How can an antibody cover a sheet of nonpolar and aromatic side chains while also accommodating the lysines, glutamates and exposed backbone around it? That is the problem posed by this site on an Lrp/AsnC family transcriptional regulator from Desulfovibrionaceae.

Target sequence: MAIIGIILHTLKDKTDEVRAKVEATDDMQVYGLHEEKYLVVVGEMPSETLEKRLEKWEKTDGVLAVYTTYVNVEDEQD

Starting antibody Fv: VH: EVKLEESGGGLVQPGGSMKLSCVASGFTEEPPLVNWVRQSPEKGLEWVAEILSVLGLRVTYYAESVKGRFTISSDKSKRSVYLQMNNLRAEDTGIYFCSLDKNDDDYWGQGTLVTVSS VL: QAVVTQESALTTSPGETVTLTCRSSTGAVTEKHDVNWVQEKPDHLFTGLIGGTSHRTPGVPARFSGSLIGDKAALTITGAQTDDEAIYFCALRYRQILVFGGGTKLTVL

Predicted starting complex, target first:
């Protein structure tokens, strides 16, 4: 399982619809929105499923591009 | 007033390295999307690399022609974006511009010349 | 790799309306391509005009407008001025990749 930071670059007039779709997805949470077009999402999923998940979002109405990075989570180890 | 200023260009031999800088001013917040774009007589305008910085996330993407040789990075405190260019080739010769997208406003710097010549 | 095609040159006169176009080799240009228009004047002086397909950057004169017309992106100059003589580039976003057109040289006589 990996913690993935996702930026969904949306059309401004479709951001609310895209946000609703993210919120309906069990393993993803909206972290914030910037400039009415960058929806910042945090997800937890197996690394091997990431490519398929991204392809689905890239094909979503109102999404222009999908950007991802691993989220560096600091905690007291062990 | 928004201003972008590139620096760091010059003459370099093939196989050499160079680091370009882009300093942004006139913003109260870190702009989310910055690109390096180069211009040459042979290829016109060519996108090189981008860095997207939003709410603590940073992602980078590269043109296929520079992937593995160039690295884009940023320093938020200095309002600067950098392009580290390694293993330079003659076809990397051109004028390098940073461009900045802030809420669909599109700003460009004046460019810095990179010449790769033996 | 996608190819972005623009007219190589156009000529207009002061006061006329001129439209520059931008075509994608992959099909129709849509809002997903997030079209940008940039003006180049001598000596490599670039000014961003339009981002997000139709959003005018602050300071850009209102005579410049960006739109989608049919299958193409368009930059329209309503009431061209002699100072608009320049090279105009469009850029299209294909997901995380940007591709520039070859540029249109606009002459205003």
């Amino acid at each position: 399982m990996a913690i993935i930071g996702i930026i969904l670059h949306t059309l401004k007039d479709k951001t609310d619809e895209v946000r609703a779709k993210v919120e309906a997805t069990d393993d993803m949470q909206v972290y914030g929105l910037h400039e009415e077009k960058y929806l910042v999402v945090v997800g937890e999923m197996p690394s091997e499923t990431l490519e398929k998940r991204l392809e689905k979002w890239e094909k979503t109405d109102g999404v222009l591009a999908v950007y991802t990075t691993y989220v560096n989570v600091e905690d007291e180890q062990d | 007033e928004v201003k972008l200023e590139e620096s760091g260009g010059g003459l370099v031999q093939p196989g050499g390295s160079m680091k370009l800088s882009c300093v942004a001013s006139g913003f109260t917040e870190e702009p989310p999307l910055v690109n390096w774009v180069r211009q040459s007589p042979e290829k016109g305008l060519e996108w090189v690399a981008e860095i997207l910085s939003v709410l603590g996330l940073r992602v980078t993407y590269y043109a296929e022609s520079v992937k593995g040789r160039f690295t884009i990075s940023s320093d938020k405190s200095k309002r600067s974006v950098y392009l580290q260019m390694n293993n330079l080739r003659a076809e990397d010769t051109g004028i390098y511009f940073c461009s900045l997208d802030k809420n669909d406003d599109d700003y460009w710097g004046q460019g810095t010349l990179v010449t790769v010549s033996s | 790799q996608a190819v972005v095609t623009q007219e190589s040159a156009l000529t207009t006169s002061p006061g006329e309306t001129v439209t520059l176009t931008c075509r994608s080799s992959t099909g129709a240009v849509t809002e997903k391509h997030d079209v940008n228009w940039v003006q180049e004047k001598p000596d490599h002086l670039f000014t961003g005009l339009i981002g997000g397909t139709s959003h005018r950057t602050p300071g850009v004169p209102a005579r410049f407008s960006g739109s989608l017309i049919g299958d193409k992106a368009a930059l329209t100059i309503t009431g061209a001025q002699t100072d608009d003589e320049a090279i105009y580039f469009c850029a299209l976003r294909y997901r995380q990749i940007l591709v520039f057109g070859g540029g249109t040289k606009l002459t205003v006589l």

Every structure and binding effect here is computed, not measured. Residues are numbered sequentially along each chain, with antibody residues marked VH or VL. Each variant is made from, and compared with, the best design so far, called the template.

What happens on mutating VL Arg93 to Pro, where the CDR-L3 arginine hydrogen bonds to target Tyr67?

Result: The variant ranks lower. Proline makes no steady contact with the target, and VL Asp34 loses touch with target Leu64. The missing hydrogen bond probably matters, and the rigid ring may also distort the loop.

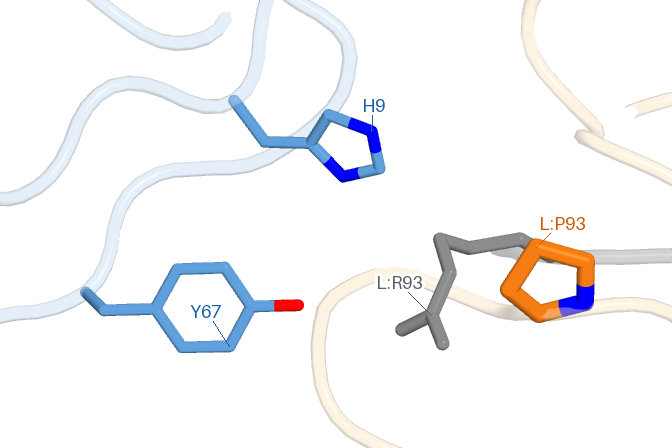
VL Arg93 (gray) to Pro (orange), with target His9 and Tyr67 in blue. Only one of the repeated predictions is pictured each time, with dashes for its possible hydrogen bonds; the description keeps to bonds found in a majority of the models.

In CDR-H1, VH Leu33 only grazes target Tyr38. How does VH Leu33 to Phe fare?

Result: The predicted effect is negative. Phenylalanine does rest against Tyr38, but VH Val54 loses its own contact with that tyrosine. The larger ring may gain its place at a neighbor's expense.

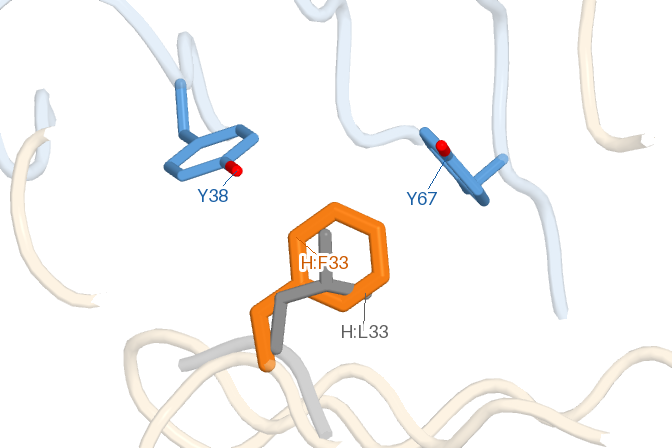
VH Leu33 to Phe, beside target Tyr38 and Tyr67.

What does VH Leu52 to Val do, given that this CDR-H2 leucine touches target Ile7, Tyr38 and Tyr67?

Result: The variant ranks higher and becomes the template. Valine keeps only Tyr67, but VH Leu55 now reaches target His34, while VH Tyr61 and VL Lys32 gain hydrogen bonds to the backbone of target Thr68 and Thr60, respectively. A shorter side chain may let the surrounding residues settle more closely onto the target.

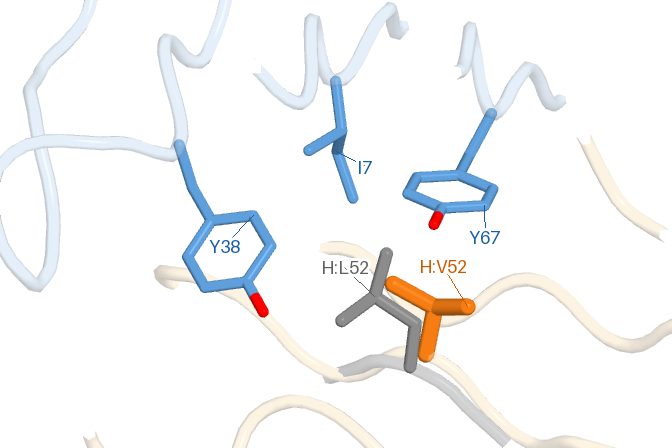
VH Leu52 to Val, with target Ile7, Tyr38 and Tyr67.

VH Asp104, in CDR-H3, forms salt bridges with target Lys12 and Lys37. What follows from VH Asp104 to Asn?

Result: A large predicted loss. Asparagine manages only a hydrogen bond to Lys37. Since the amide is close to aspartate in size and shape, the likely cause is the loss of negative charge beside these lysines.

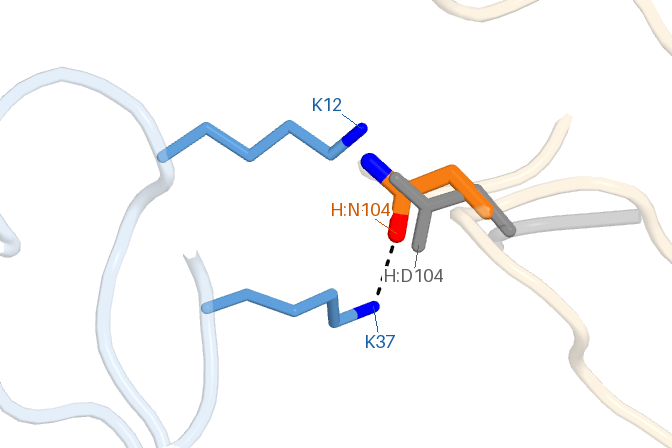
VH Asp104 to Asn, near target Lys12 and Lys37.

What about VH Leu55 to Phe, where the CDR-H2 leucine lies across target Gly32, Leu33, His34 and Val40?

Result: This variant is expected to be a weaker binder. The ring keeps those contacts and adds target Tyr31, but VH Leu57 parts from Val40. The extra bulk may crowd a surface that the loop's side chains share.

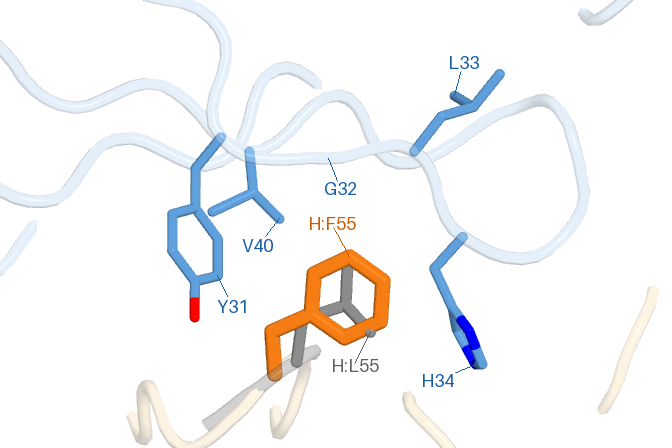
VH Leu55 to Phe, with target Tyr31, Gly32, Leu33, His34 and Val40.

In CDR-L3, VL Gln96 hydrogen bonds to target Glu58 and the Val66 backbone, and leans on Tyr67. What is the effect of VL Gln96 to Arg?

Result: The variant is less likely to bind, by the model. Arginine forms a salt bridge with Glu58 and still touches Tyr67, but the backbone bond is gone. The new charge pair apparently cannot replace a well-placed amide at the strand's edge.

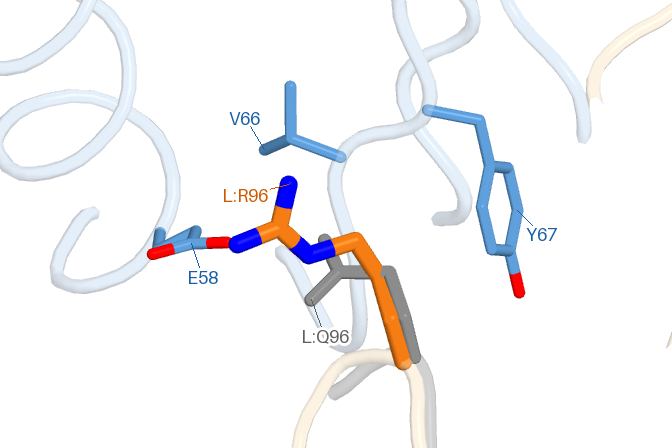
VL Gln96 to Arg, with target Glu58, Val66 and Tyr67.

How does VH Leu55 to Ile compare, replacing the leucine that covers target Gly32, Leu33, His34 and Val40?

Result: The ranking is about the same, and the template keeps leucine. Isoleucine touches the same residues. This patch seems to accept an aliphatic side chain of this size with either branching pattern.

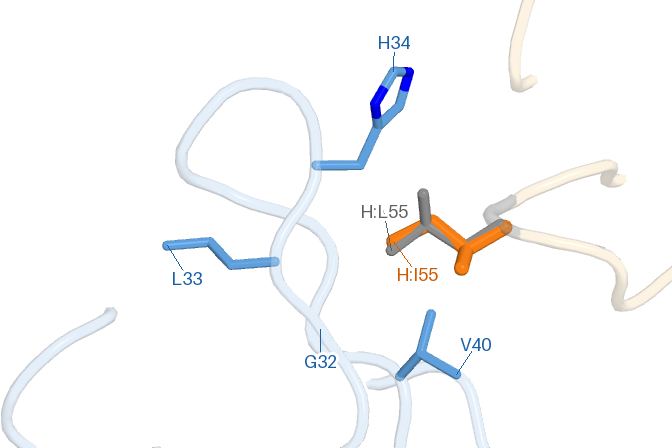
VH Leu55 to Ile, against target Gly32, Leu33, His34 and Val40.

VH Val54, also in CDR-H2, sits among target Ile7, His34, Tyr38 and Val40. What comes of VH Val54 to Met?

Result: It ranks lower. Methionine keeps all but Val40, while VH Pro32 loses target Glu35 and Tyr38, and VH Leu55 loses His34. The longer chain probably fits poorly and displaces its neighbors.

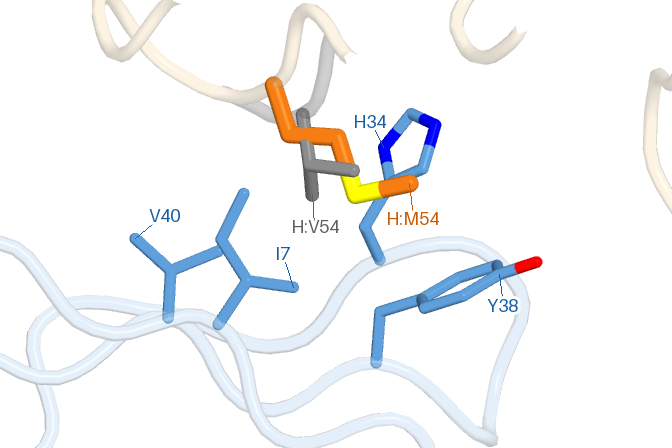
VH Val54 to Met, among target Ile7, His34, Tyr38 and Val40.

And VH Val54 to Thr, in that same cluster of target Ile7, His34, Tyr38 and Val40?

Result: The predicted effect is negative. Threonine touches Ile7 and hydrogen bonds to His34, but gives up Tyr38 and Val40. It is nearly the shape of valine, so the two variants together suggest that this position needs to be both compact and nonpolar.

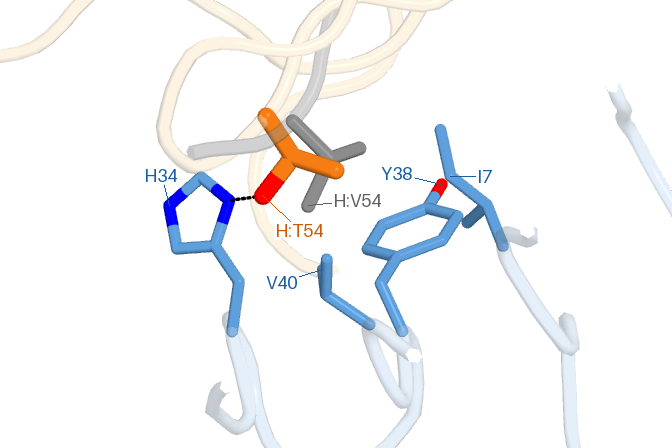
VH Val54 to Thr, among target Ile7, His34, Tyr38 and Val40.

What happens with VH Asp104 to Gly, replacing the aspartate that pairs with target Lys12 and Lys37?

Result: A predicted loss. Glycine only brushes target Glu35 and Lys37, and VH Asn103 loses its hydrogen bond to Lys12, although VH Leu33 gains contact with target Tyr67. Lost charge is again the likely reason. The contacts do not explain why glycine costs less than asparagine.

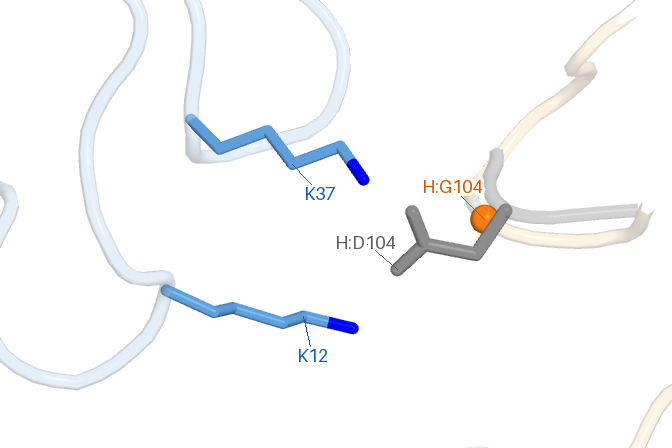
VH Asp104 to Gly, near target Lys12 and Lys37.

In CDR-H1, VH Pro32 rests against target Glu35 and Tyr38. How does VH Pro32 to Gly turn out?

Result: The variant is expected to bind more weakly. Glycine makes a backbone hydrogen bond to Glu35, and VH Asn103 settles against that residue, but the proline's nonpolar contacts disappear. A more flexible loop may add to the cost.

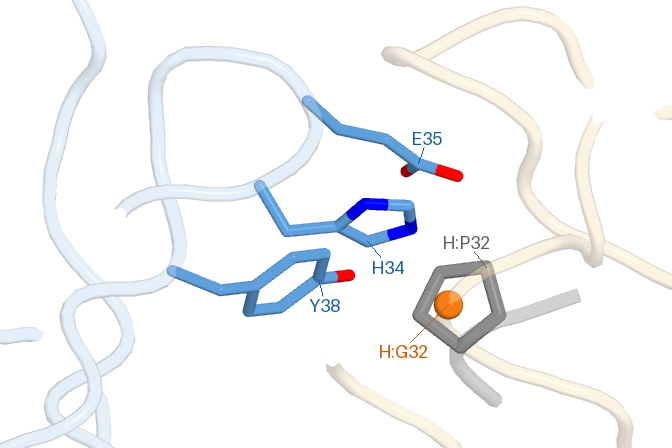
VH Pro32 to Gly, with target His34, Glu35 and Tyr38.

VH Asn103, in CDR-H3, hydrogen bonds to target Lys12 and, through its backbone, to Glu35. What does VH Asn103 to Lys bring?

Result: The variant ranks lower. Lysine keeps the backbone bond and lies against Glu35, but makes no bond to Lys12. An added positive charge may be unwelcome so near that target lysine.

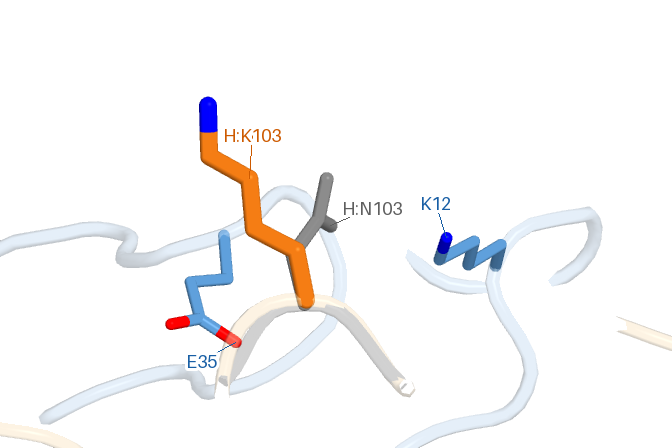
VH Asn103 to Lys, with target Lys12 and Glu35.

In CDR-L1, VL Lys32 hydrogen bonds to the backbone of target Thr60 and Val63, and also rests on Val63. What follows from VL Lys32 to Leu?

Result: A predicted gain, and this variant becomes the template. Leucine nestles against target Leu11, Gly62 and Leu64. VL Arg95 trades its salt bridge with target Glu58 for hydrogen bonds to the backbone of Glu58, Val63 and Leu64, while VH Asn103 loses its bond to target Lys12. Leucine probably suits this nonpolar patch, and may free the nearby backbone for the arginine.

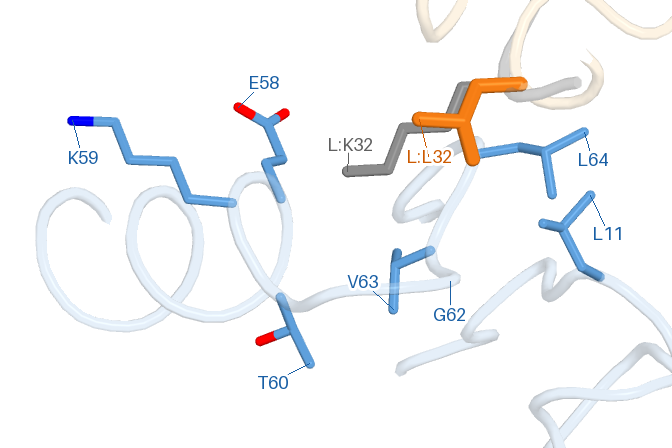
VL Lys32 to Leu, with target Leu11, Glu58, Thr60, Gly62, Val63 and Leu64.

What about VH Leu57 to Tyr, where the CDR-H2 leucine contacts target Gly5, Ile7 and Val40?

Result: The predicted effect is neutral, and the template stands. Tyrosine keeps Val40 but otherwise shifts to target Thr69 and Tyr70, and VH Asn103 regains its bond to target Lys12. The gains and losses seem to balance.

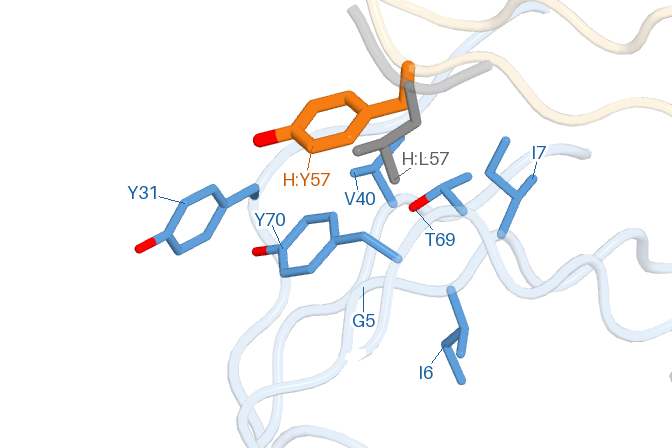
VH Leu57 to Tyr, with target Gly5, Ile7, Val40, Thr69 and Tyr70.

In the template, VH Asn103 now lies against target Glu35 and makes a backbone hydrogen bond to it. How does VH Asn103 to His fare?

Result: It ranks about level and is not carried forward. Histidine keeps the same interactions. A backbone bond needs no particular side chain, and histidine, being mostly uncharged, may escape the penalty seen with lysine.

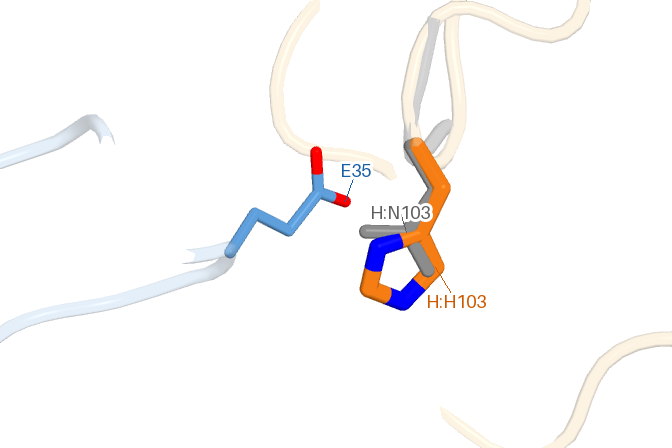
VH Asn103 to His, beside target Glu35.

VH Asp101, in CDR-H3, sits close to the like charge of target Glu35. What is the effect of VH Asp101 to Glu?

Result: The variant is about as likely to bind, by the model, so aspartate stays. Glutamate reaches target Lys37 and forms a salt bridge. The cost of ordering and desolvating a longer charged side chain may offset that gain.

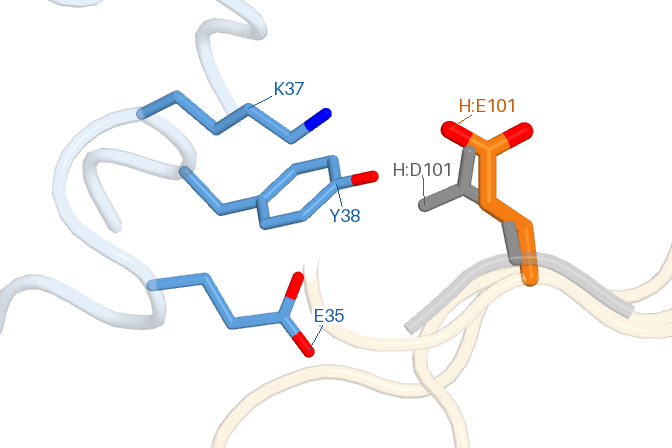
VH Asp101 to Glu, with target Glu35, Lys37 and Tyr38.

What comes of VH Leu57 to Pro, replacing the leucine that meets target Gly5, Ile7 and Val40?

Result: There is little predicted change, and leucine is retained. Proline touches target Thr69 instead, and the bond from VH Asn103 to target Lys12 returns. With side chains as different as tyrosine and proline tolerated, the leucine's particular contacts appear replaceable.

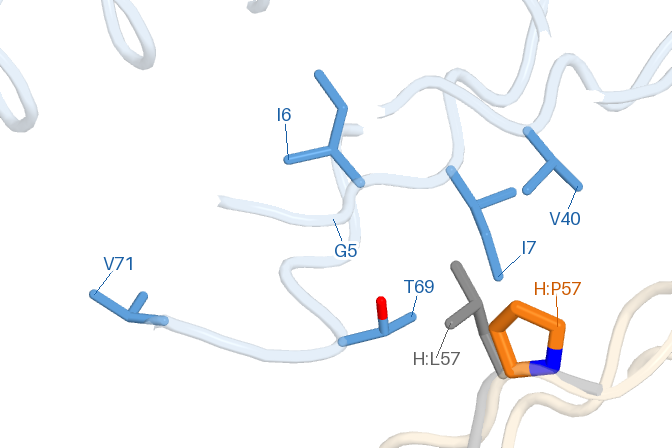
VH Leu57 to Pro, with target Gly5, Ile7, Val40 and Thr69.

VH Leu33 rests against target Tyr38 in the current template. What does VH Leu33 to Val do?

Result: The variant ranks lower. Valine hardly reaches Tyr38, although VH Pro32 gains contact with target His34. Since phenylalanine also ranks lower on the starting template, leucine seems to offer enough reach without crowding.

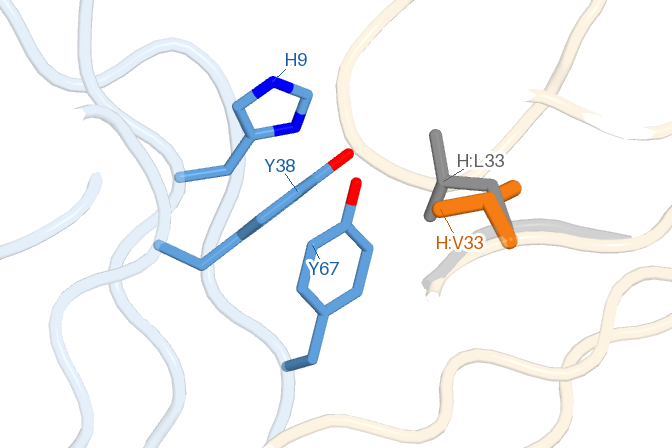
VH Leu33 to Val, with target His9, Tyr38 and Tyr67.

The best design overall carries VH Leu52 to Val and VL Lys32 to Leu. It ranks far higher than the start, and its interface is predicted with confidence.

Final Fv: VH: EVKLEESGGGLVQPGGSMKLSCVASGFTEEPPLVNWVRQSPEKGLEWVAEIVSVLGLRVTYYAESVKGRFTISSDKSKRSVYLQMNNLRAEDTGIYFCSLDKNDDDYWGQGTLVTVSS VL: QAVVTQESALTTSPGETVTLTCRSSTGAVTELHDVNWVQEKPDHLFTGLIGGTSHRTPGVPARFSGSLIGDKAALTITGAQTDDEAIYFCALRYRQILVFGGGTKLTVL

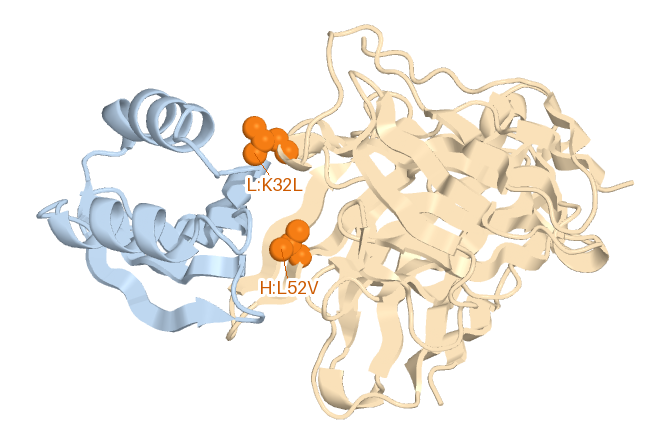
The final complex, with the target pale blue, the antibody pale orange, and VH Val52 and VL Leu32 as orange spheres.

What, then, does this target want from a binder? On its sheet, the predictions favor nonpolar side chains of closely matched size: valine at VH 52 against target Tyr67, valine at VH 54 among target Ile7, His34, Tyr38 and Val40, and leucine or isoleucine at VH 55. VH Pro32 and VH Leu33 are preferred beside target Tyr38, as is leucine at VL 32 against target Leu11 and Leu64.

Around that core, they favor a negative charge at VH 104 facing target Lys37, along with hydrogen bonds from VL Arg93 to target Tyr67 and from VL Gln96 to the target Val66 backbone. There is more freedom at VH 57, and room for glutamate at VH 101 or histidine at VH 103.

The predictions argue against extra bulk at VH 33, 54 and 55, a shorter side chain at VH 33, a polar one at VH 54, glycine at VH 32, proline at VL 93, added positive charge at VH 103 or VL 96, and especially the loss of charge at VH 104. A new salt bridge or hydrogen bond does not ensure a predicted gain, so each is best weighed against the contacts it displaces.